# Antibody Fv design against a Pseudoalteromonas carrier domain-containing protein

Target sequence: MATRESLLDYIQQFLEERGVLLASSSLESYNFVTEGALDSFEILTLTMGIEAHFSVEVSPELLLDEKNAIVGNLVSAVLGKA

Starting Fv, numbered sequentially along each chain: VH: QVQLQQSGADLVRPGASVKLSCTASGFTYTNYFIHWVKQRPEQGLEWIGRIAMGSGVQKYAPKFQDKATLTADTSSNTAYLQLSSLTSEDTAVYYCGRDDPDLSWGQGTTLTVSS VL: DIVMTQSQKLMSTSVGDRVSITCKASQIIDEPVAWYQQKPGQSPKPLIYLASKRYTGVPDRFTGSGSGTDFTLTINNVQSDDLADYFCLQFDQLPYTFGAGTKLELK

Folding the sequences together gives this model.
Amino acid sequence: MATRESLLDYIQQFLEERGVLLASSSLESYNFVTEGALDSFEILTLTMGIEAHFSVEVSPELLLDEKNAIVGNLVSAVLGKA
Amino acid sequence: QVQLQQSGADLVRPGASVKLSCTASGFTYTNYFIHWVKQRPEQGLEWIGRIAMGSGVQKYAPKFQDKATLTADTSSNTAYLQLSSLTSEDTAVYYCGRDDPDLSWGQGTTLTVSS
Amino acid sequence: DIVMTQSQKLMSTSVGDRVSITCKASQIIDEPVAWYQQKPGQSPKPLIYLASKRYTGVPDRFTGSGSGTDFTLTINNVQSDDLADYFCLQFDQLPYTFGAGTKLELK
């Protein structure tokens, strides 16, 4: 079951695998688009990974809203769908 | 409607450098990525790299790391692909593509490196 | 690097046929696979992403399937407009890599 903590951990690991190392206190405010960390292919891979790992629906269109490129906002949006 | 206009065909000598351009228009979204792809008839499509237009952050395929340099001018919405130390292997069509839910490709630029 | 192998370089078909174009990854990929169509003198056009999802405006006679290492683009009721080169792309990890392409032509 998805929780805020587990989603944050998943996204942090996804970013670390792609060379983004963040202090835990900086994670929720991190914008992975404006920082140039993830392109649209990588965002599709992230949404697929969240769906598979947490058994939730995550539409790629959710990330058309620019504020959802901020990690904390993405997590809130995923949890708010429940 | 997103449009990507690439610079015109170019003919260059081996050993030279060239800078290809890709100008995006027809949208209001400011944080996007431009990808570059090389196409040769016998080798197909090869991803060169991509650049984040807002931040200038680049990623390259290892094969192109010493050949290609990606830059961006955000004031003109133009991305550049610079290719150095040209050889006949660099003769190709080069495409830029804006990543979005539907990937938009430019028309391609034909580069010919004449021996 | 992940190698994407399209073993069929050329396929001959007739209008109305069902054809399947295959692509094999050199390692297990879950779903980050796309398919592109390219006609002579044109830039590539996206068809499928995440192995099976169609881009906006792509006719439903184009279907993608597969997971792991084996991926398939199926064209039902082939039209003359479908005669083109078809490429798979993996975007599971950098560098992104394409298959060498499969040309579909009328016999």

All structures here are models, and each mutation's effect on binding was computed rather than measured.

## Round 1

Heavy Y29F/D99L with light F91M was predicted to diminish binding sharply. The variant could not be placed reliably on the target. Heavy Asp99 had hydrogen-bonded to the target's Ser40, which a leucine side chain cannot do, and light Phe91 had rested against the target's Phe41 and Leu44.

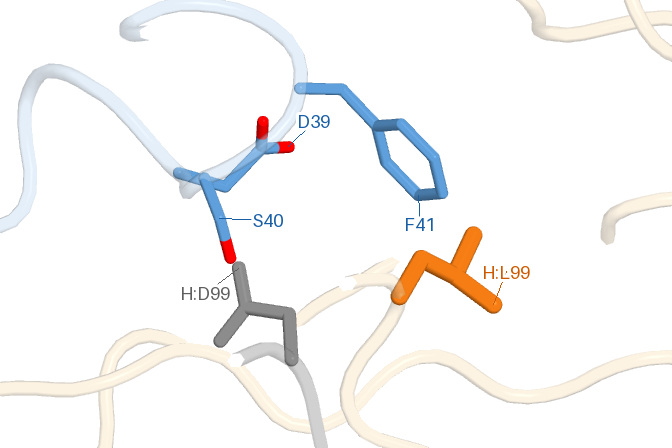
Heavy D99L, overlaid on the earlier pose near target Asp39, Ser40 and Phe41, with the old side chain gray, the new one orange and target residues blue. Dashes in these pictures mark polar contacts in a single prediction; a bond that most other predictions lack is treated as absent in the text.

## Round 2

Heavy R50G/D100G with light F91L/Y96L was computed to be highly unfavorable. No dependable complex emerged. The mutations removed heavy Arg50's salt bridges to target Asp39 and Glu42, light Tyr96's hydrogen bond to Asp39, and aromatic rings beside target Phe41, plausibly weakening polar and hydrophobic recognition together.

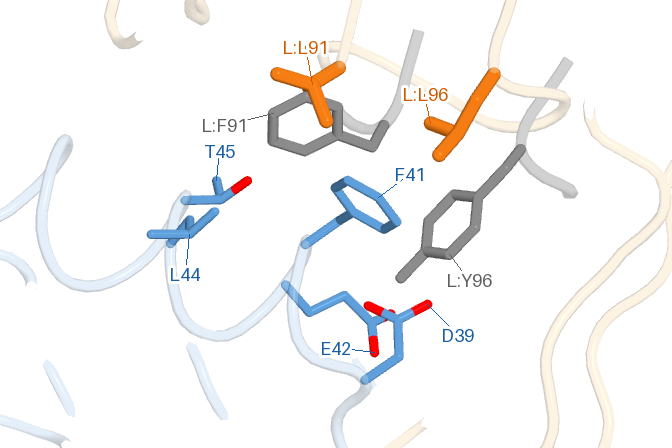
Light F91L/Y96L with target Asp39, Phe41, Glu42, Leu44 and Thr45.

## Round 3

Heavy H35R/P101D/L103V with light Y49W underperformed the starting design in silico. Heavy Arg35 kept histidine's contact with target Phe41 but lost Asp39, despite its complementary charge. Light Trp49 still met target Leu44, while light Asp30 and Pro32 slipped off target Met48.

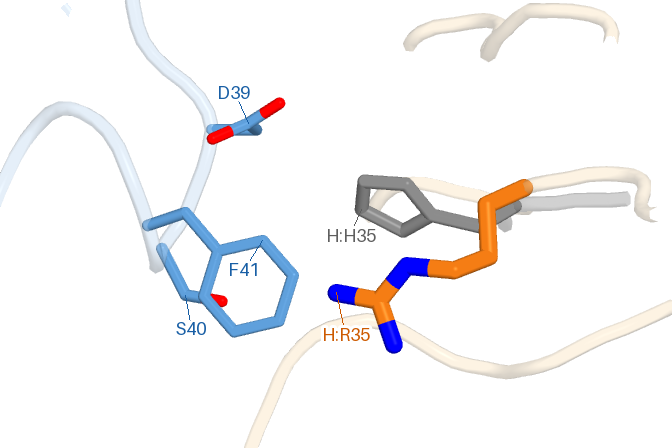
Heavy H35R beside target Asp39, Ser40 and Phe41.

## Round 4

Heavy D99S with light P32I/Y49H/F91Y was far inferior by the score. Its binding mode was uncertain. Serine may be too short to reproduce heavy Asp99's bonds to target Ser40, but the light mutations also altered residues facing target Phe41, Leu44, Thr45 and Met48.

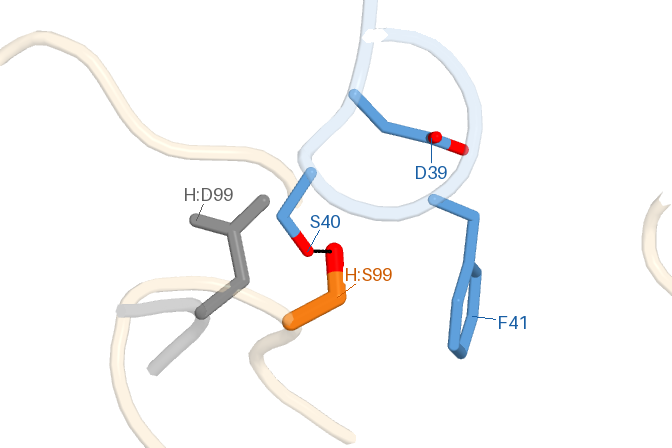
Heavy D99S near target Asp39, Ser40 and Phe41.

## Round 5

Heavy D99I with light P32V/Y49V/L50Q was predicted to be very harmful. Modelling gave no trustworthy arrangement. Besides removing heavy Asp99's carboxylate, the mutations shrank light Tyr49 beside target Leu44 and put a polar glutamine where light Leu50 had covered target Leu44 and Met48.

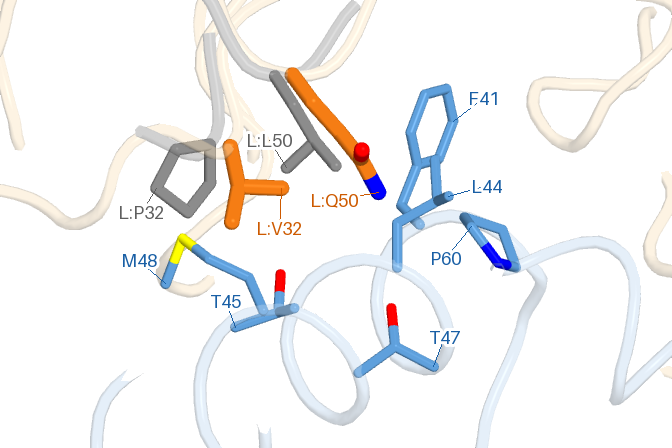
Light P32V/L50Q overlaid on the earlier pose, near target Leu44, Thr45 and Met48.

## Round 6

Heavy S55A with light P32V/D92S/L94R was predicted to boost binding and became the current lead. Light Arg94 formed a salt bridge with target Glu42, which leucine had only grazed, and light Ser92 gained a backbone hydrogen bond to target Arg18. These additions may have outweighed the looser contact of light Val32 and Asp30 around target Met48. Heavy Ala55, like serine, only brushed target Thr34, Glu35 and Gly36.

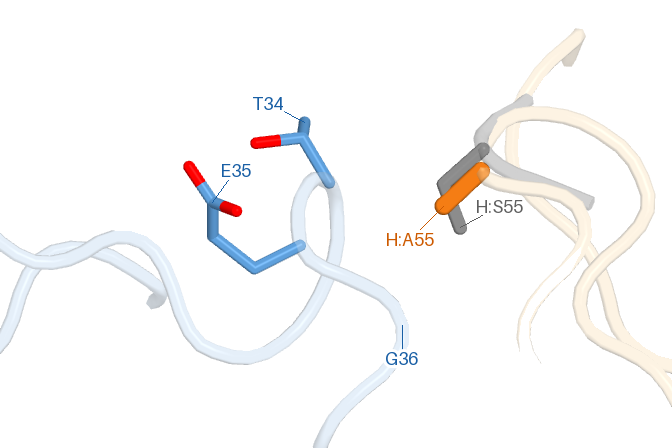
Heavy S55A beside target Thr34, Glu35 and Gly36.

## Round 7

Heavy F33N with light Y49N/L89K/Y96D greatly underperformed the current lead in silico. Its position on the target was unresolved. Heavy Phe33 had lain across target Gly36, Leu38 and Asp39. Light Leu89 and Tyr96 had flanked target Phe41, where charged replacements would probably be costly to bury.

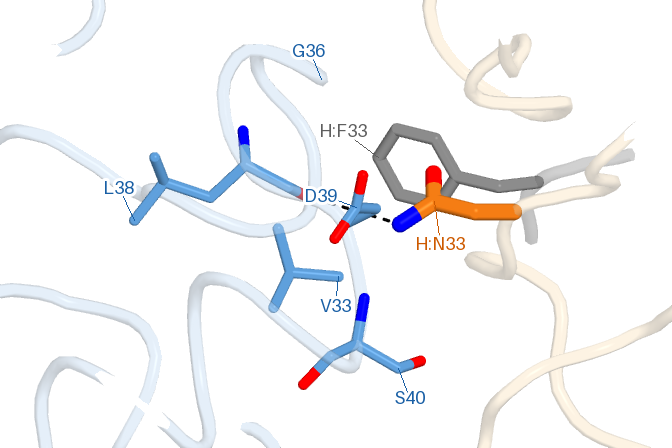
Heavy F33N near target Gly36, Leu38 and Asp39.

## Round 8

Heavy G54K/Q58T/P101L with light E31K was computed to be favorable and took over as the current lead. Heavy Leu101 reached target Leu44 and Leu64, whereas proline had made no lasting contact, and heavy Leu103 settled against target Phe41. Heavy positions 54 and 58 stayed clear of the target, and light Lys31 touched target Met48 less than glutamate had. Added hydrophobic burial is a plausible explanation, though no mutation was tested alone.

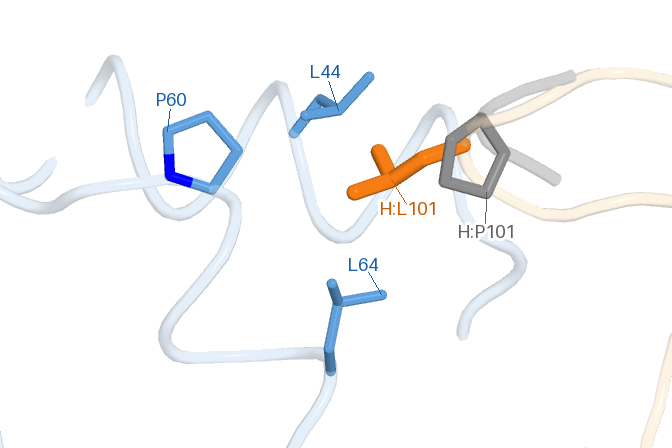
Heavy P101L with target Leu44, Pro60 and Leu64.

## Round 9

Heavy N31S/F33A/L101P with light R94L was inferior to the current lead by the score. The reversions erased heavy Leu101's hydrophobic contacts and light Arg94's salt bridge. Heavy Ala33 lost target Gly36 and Leu38, and heavy Ser31 only skimmed target Val33 and Thr34. Heavy Lys59 picked up target Glu42 and the Ala37 backbone, apparently without compensating.

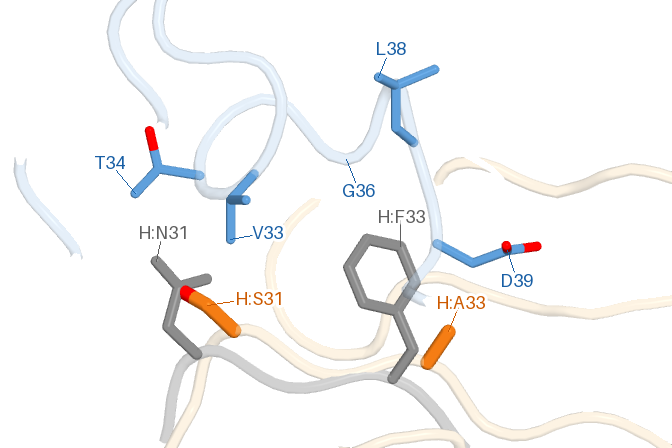
Heavy N31S/F33A with target Val33, Thr34, Gly36, Leu38 and Asp39.

## Round 10

Heavy F33M/R50W/L101I with light F91P was predicted to be harmful. Heavy Trp50 hydrogen-bonded to target Asp39 but could not supply arginine's salt bridges. Heavy Met33 lost target Leu38, and heavy Ile101 made no stable contact. Light Pro91 retained target Phe41 but gave up Leu44 and the backbone hydrogen bond to Thr45.

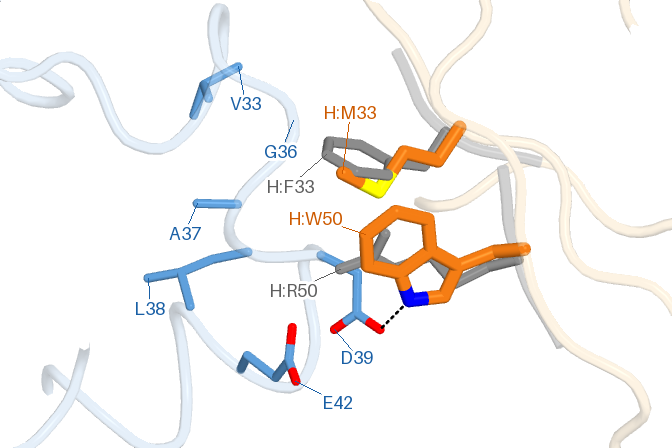
Heavy F33M/R50W near target Gly36, Leu38, Asp39 and Glu42.

## Round 11

Heavy F33W/H35Y/D99E was computed to be strongly unfavorable. Heavy Glu99 remained near the like-charged target Asp39 but lost the Ser40 hydrogen bonds, suggesting that aspartate's length matters as well as its charge. Heavy Trp33 kept only target Gly36, heavy Tyr35 disengaged, and heavy Arg50 lost its bonds to the target backbone. Larger residues may fit poorly here, although new salt bridges formed elsewhere.

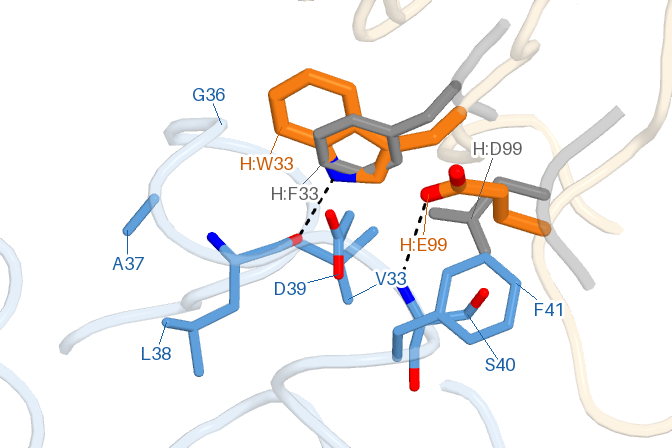
Heavy F33W/D99E near target Gly36, Leu38, Asp39 and Ser40.

## Round 12

Heavy F33I/L101V with light Y49W underperformed in silico. Heavy Ile33 retained only target Asp39, and heavy Val101 merely brushed target Ser40. Light Trp49 preserved tyrosine's contacts with target Leu44 and Pro60, so the heavy mutations seem the likelier cause. Neither valine nor isoleucine had reproduced leucine's reach at heavy 101.

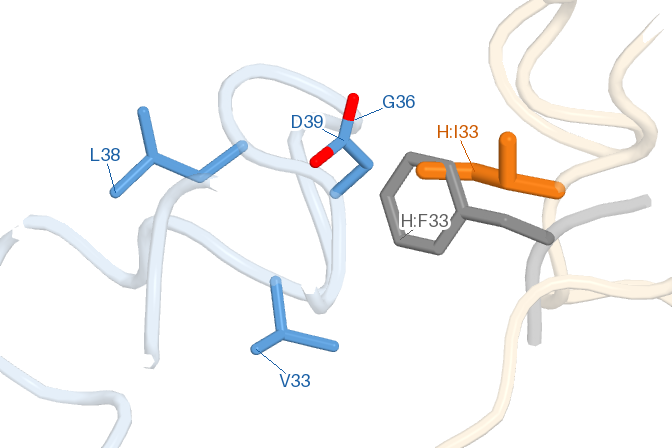
Heavy F33I beside target Gly36, Leu38 and Asp39.

## Round 13

Heavy N31D/D100G/L103P was predicted to be helpful, and this variant became the current lead. Heavy Gly100 made a backbone hydrogen bond to target Ser40, which aspartate had scarcely touched. Glycine's flexibility, or one less negative charge near an acidic target, may have contributed. Heavy Asp31 stayed against target Thr34, while heavy Pro103 gave up target Phe41.

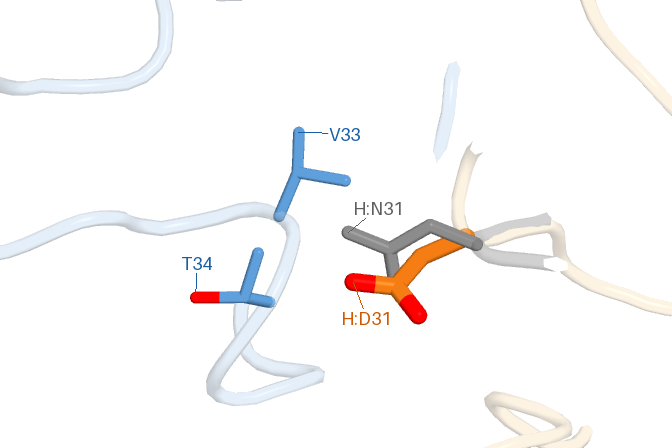
Heavy N31D with target Val33 and Thr34.

## Round 14

Heavy F33Y/R50F with light Y49H was predicted to diminish binding greatly. Heavy Tyr33 gained hydrogen bonds to the backbone of target Val33 and Leu38, but heavy Phe50 lacked arginine's salt bridges and its bond to target Ala37. Light His49 lost target Pro60, and heavy Asp99 lost its bond to the target's Ser40 backbone. These losses seemingly outweighed the gains.

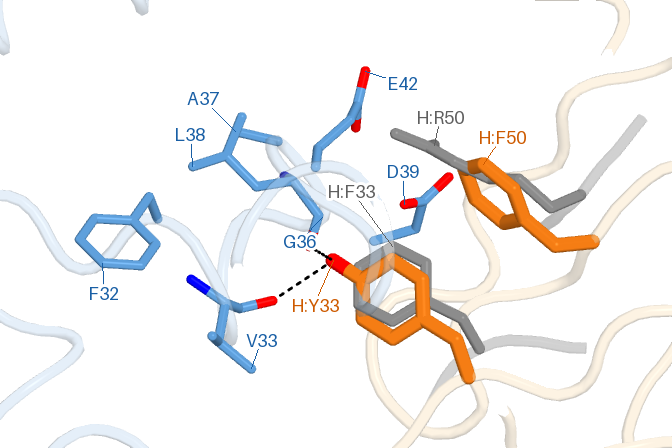
Heavy F33Y/R50F near target Val33, Ala37, Leu38, Asp39 and Glu42.

## Round 15

Heavy D99A with light Y49S/L50Y/R94N was markedly inferior by the score. The complex could not be modelled with confidence. The mutations removed the side chains bonding to target Ser40 and Glu42 and reshaped the cover over target Leu44, Met48 and Pro60, so no single cause stood out.

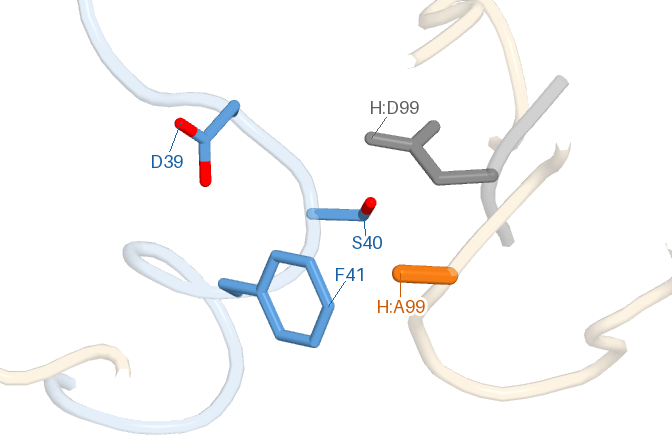
Heavy D99A near target Asp39, Ser40 and Phe41.

## Round 16

Heavy T30I/F33Y/R50Y with light Y49E was computed to be severely unfavorable. No reliable placement was found. Heavy Tyr50 lacked the positive charge suited to target Asp39 and Glu42, and light Glu49 brought a carboxylate to the site facing hydrophobic target Leu44 and Pro60. Either could have hurt.

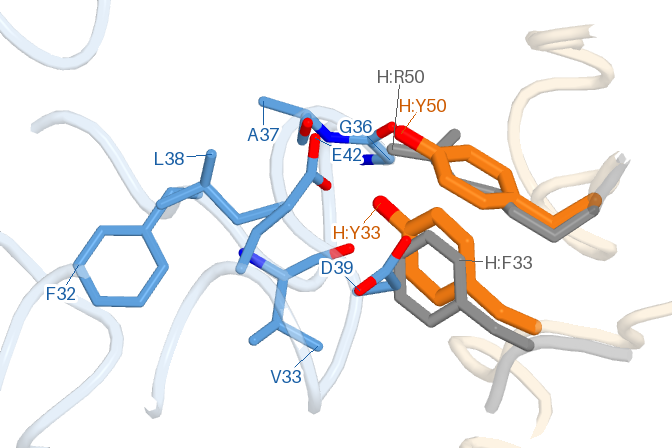
Heavy F33Y/R50Y overlaid on the earlier pose, near target Gly36, Leu38, Asp39 and Glu42.

## The best design

The round 13 lead was best overall, far superior to the start by the score and with a confidently modelled interface. It carried heavy N31D/G54K/S55A/Q58T/D100G/P101L/L103P and light E31K/P32V/D92S/L94R.

Final sequence: VH: QVQLQQSGADLVRPGASVKLSCTASGFTYTDYFIHWVKQRPEQGLEWIGRIAMKAGVTKYAPKFQDKATLTADTSSNTAYLQLSSLTSEDTAVYYCGRDGLDPSWGQGTTLTVSS VL: DIVMTQSQKLMSTSVGDRVSITCKASQIIDKVVAWYQQKPGQSPKPLIYLASKRYTGVPDRFTGSGSGTDFTLTINNVQSDDLADYFCLQFSQRPYTFGAGTKLELK

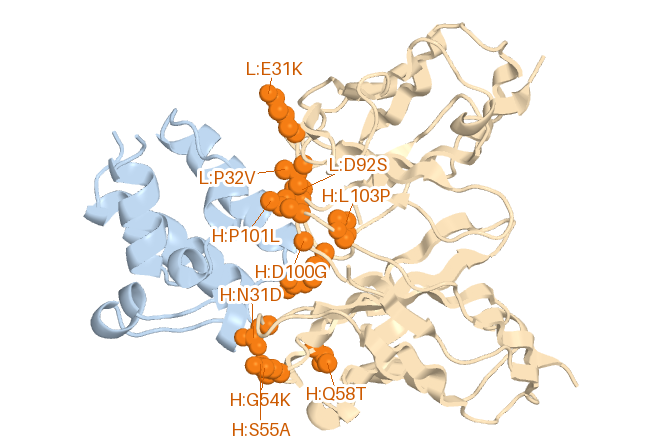
The final complex, with the target pale blue, the binder pale orange and side chains that differ from the start as orange spheres.

## What the target wants from a binder

Mutations always came in groups, so individual preferences are inferences. Around the target's Gly36 to Glu42, the predictions favored a precise polar fit: heavy Arg50 bridging Asp39 and Glu42, light Arg94 also engaging Glu42, light Tyr96 bonding to Asp39, and heavy Asp99 and the Gly100 backbone holding Ser40. Heavy Phe33 suited the flat contact across Gly36, Leu38 and Asp39.

On the target's hydrophobic face, they favored aromatic or aliphatic cover. Heavy His35 and light Leu89, Phe91 and Tyr96 surrounded Phe41, while light Tyr49, Leu50 and Phe91 covered Leu44. Light Val32 and Leu50 met Met48, and heavy Leu101 reached Pro60 and Leu64 in the final model.

The predictions argued against replacing heavy Asp99, despite its closeness to the target's Asp39, since every variant that did so fared far worse. They also disfavored changing heavy Phe33 or Arg50, shrinking light Phe91, using β-branched residues at heavy 101, and placing charges against the target's Phe41 or Leu44.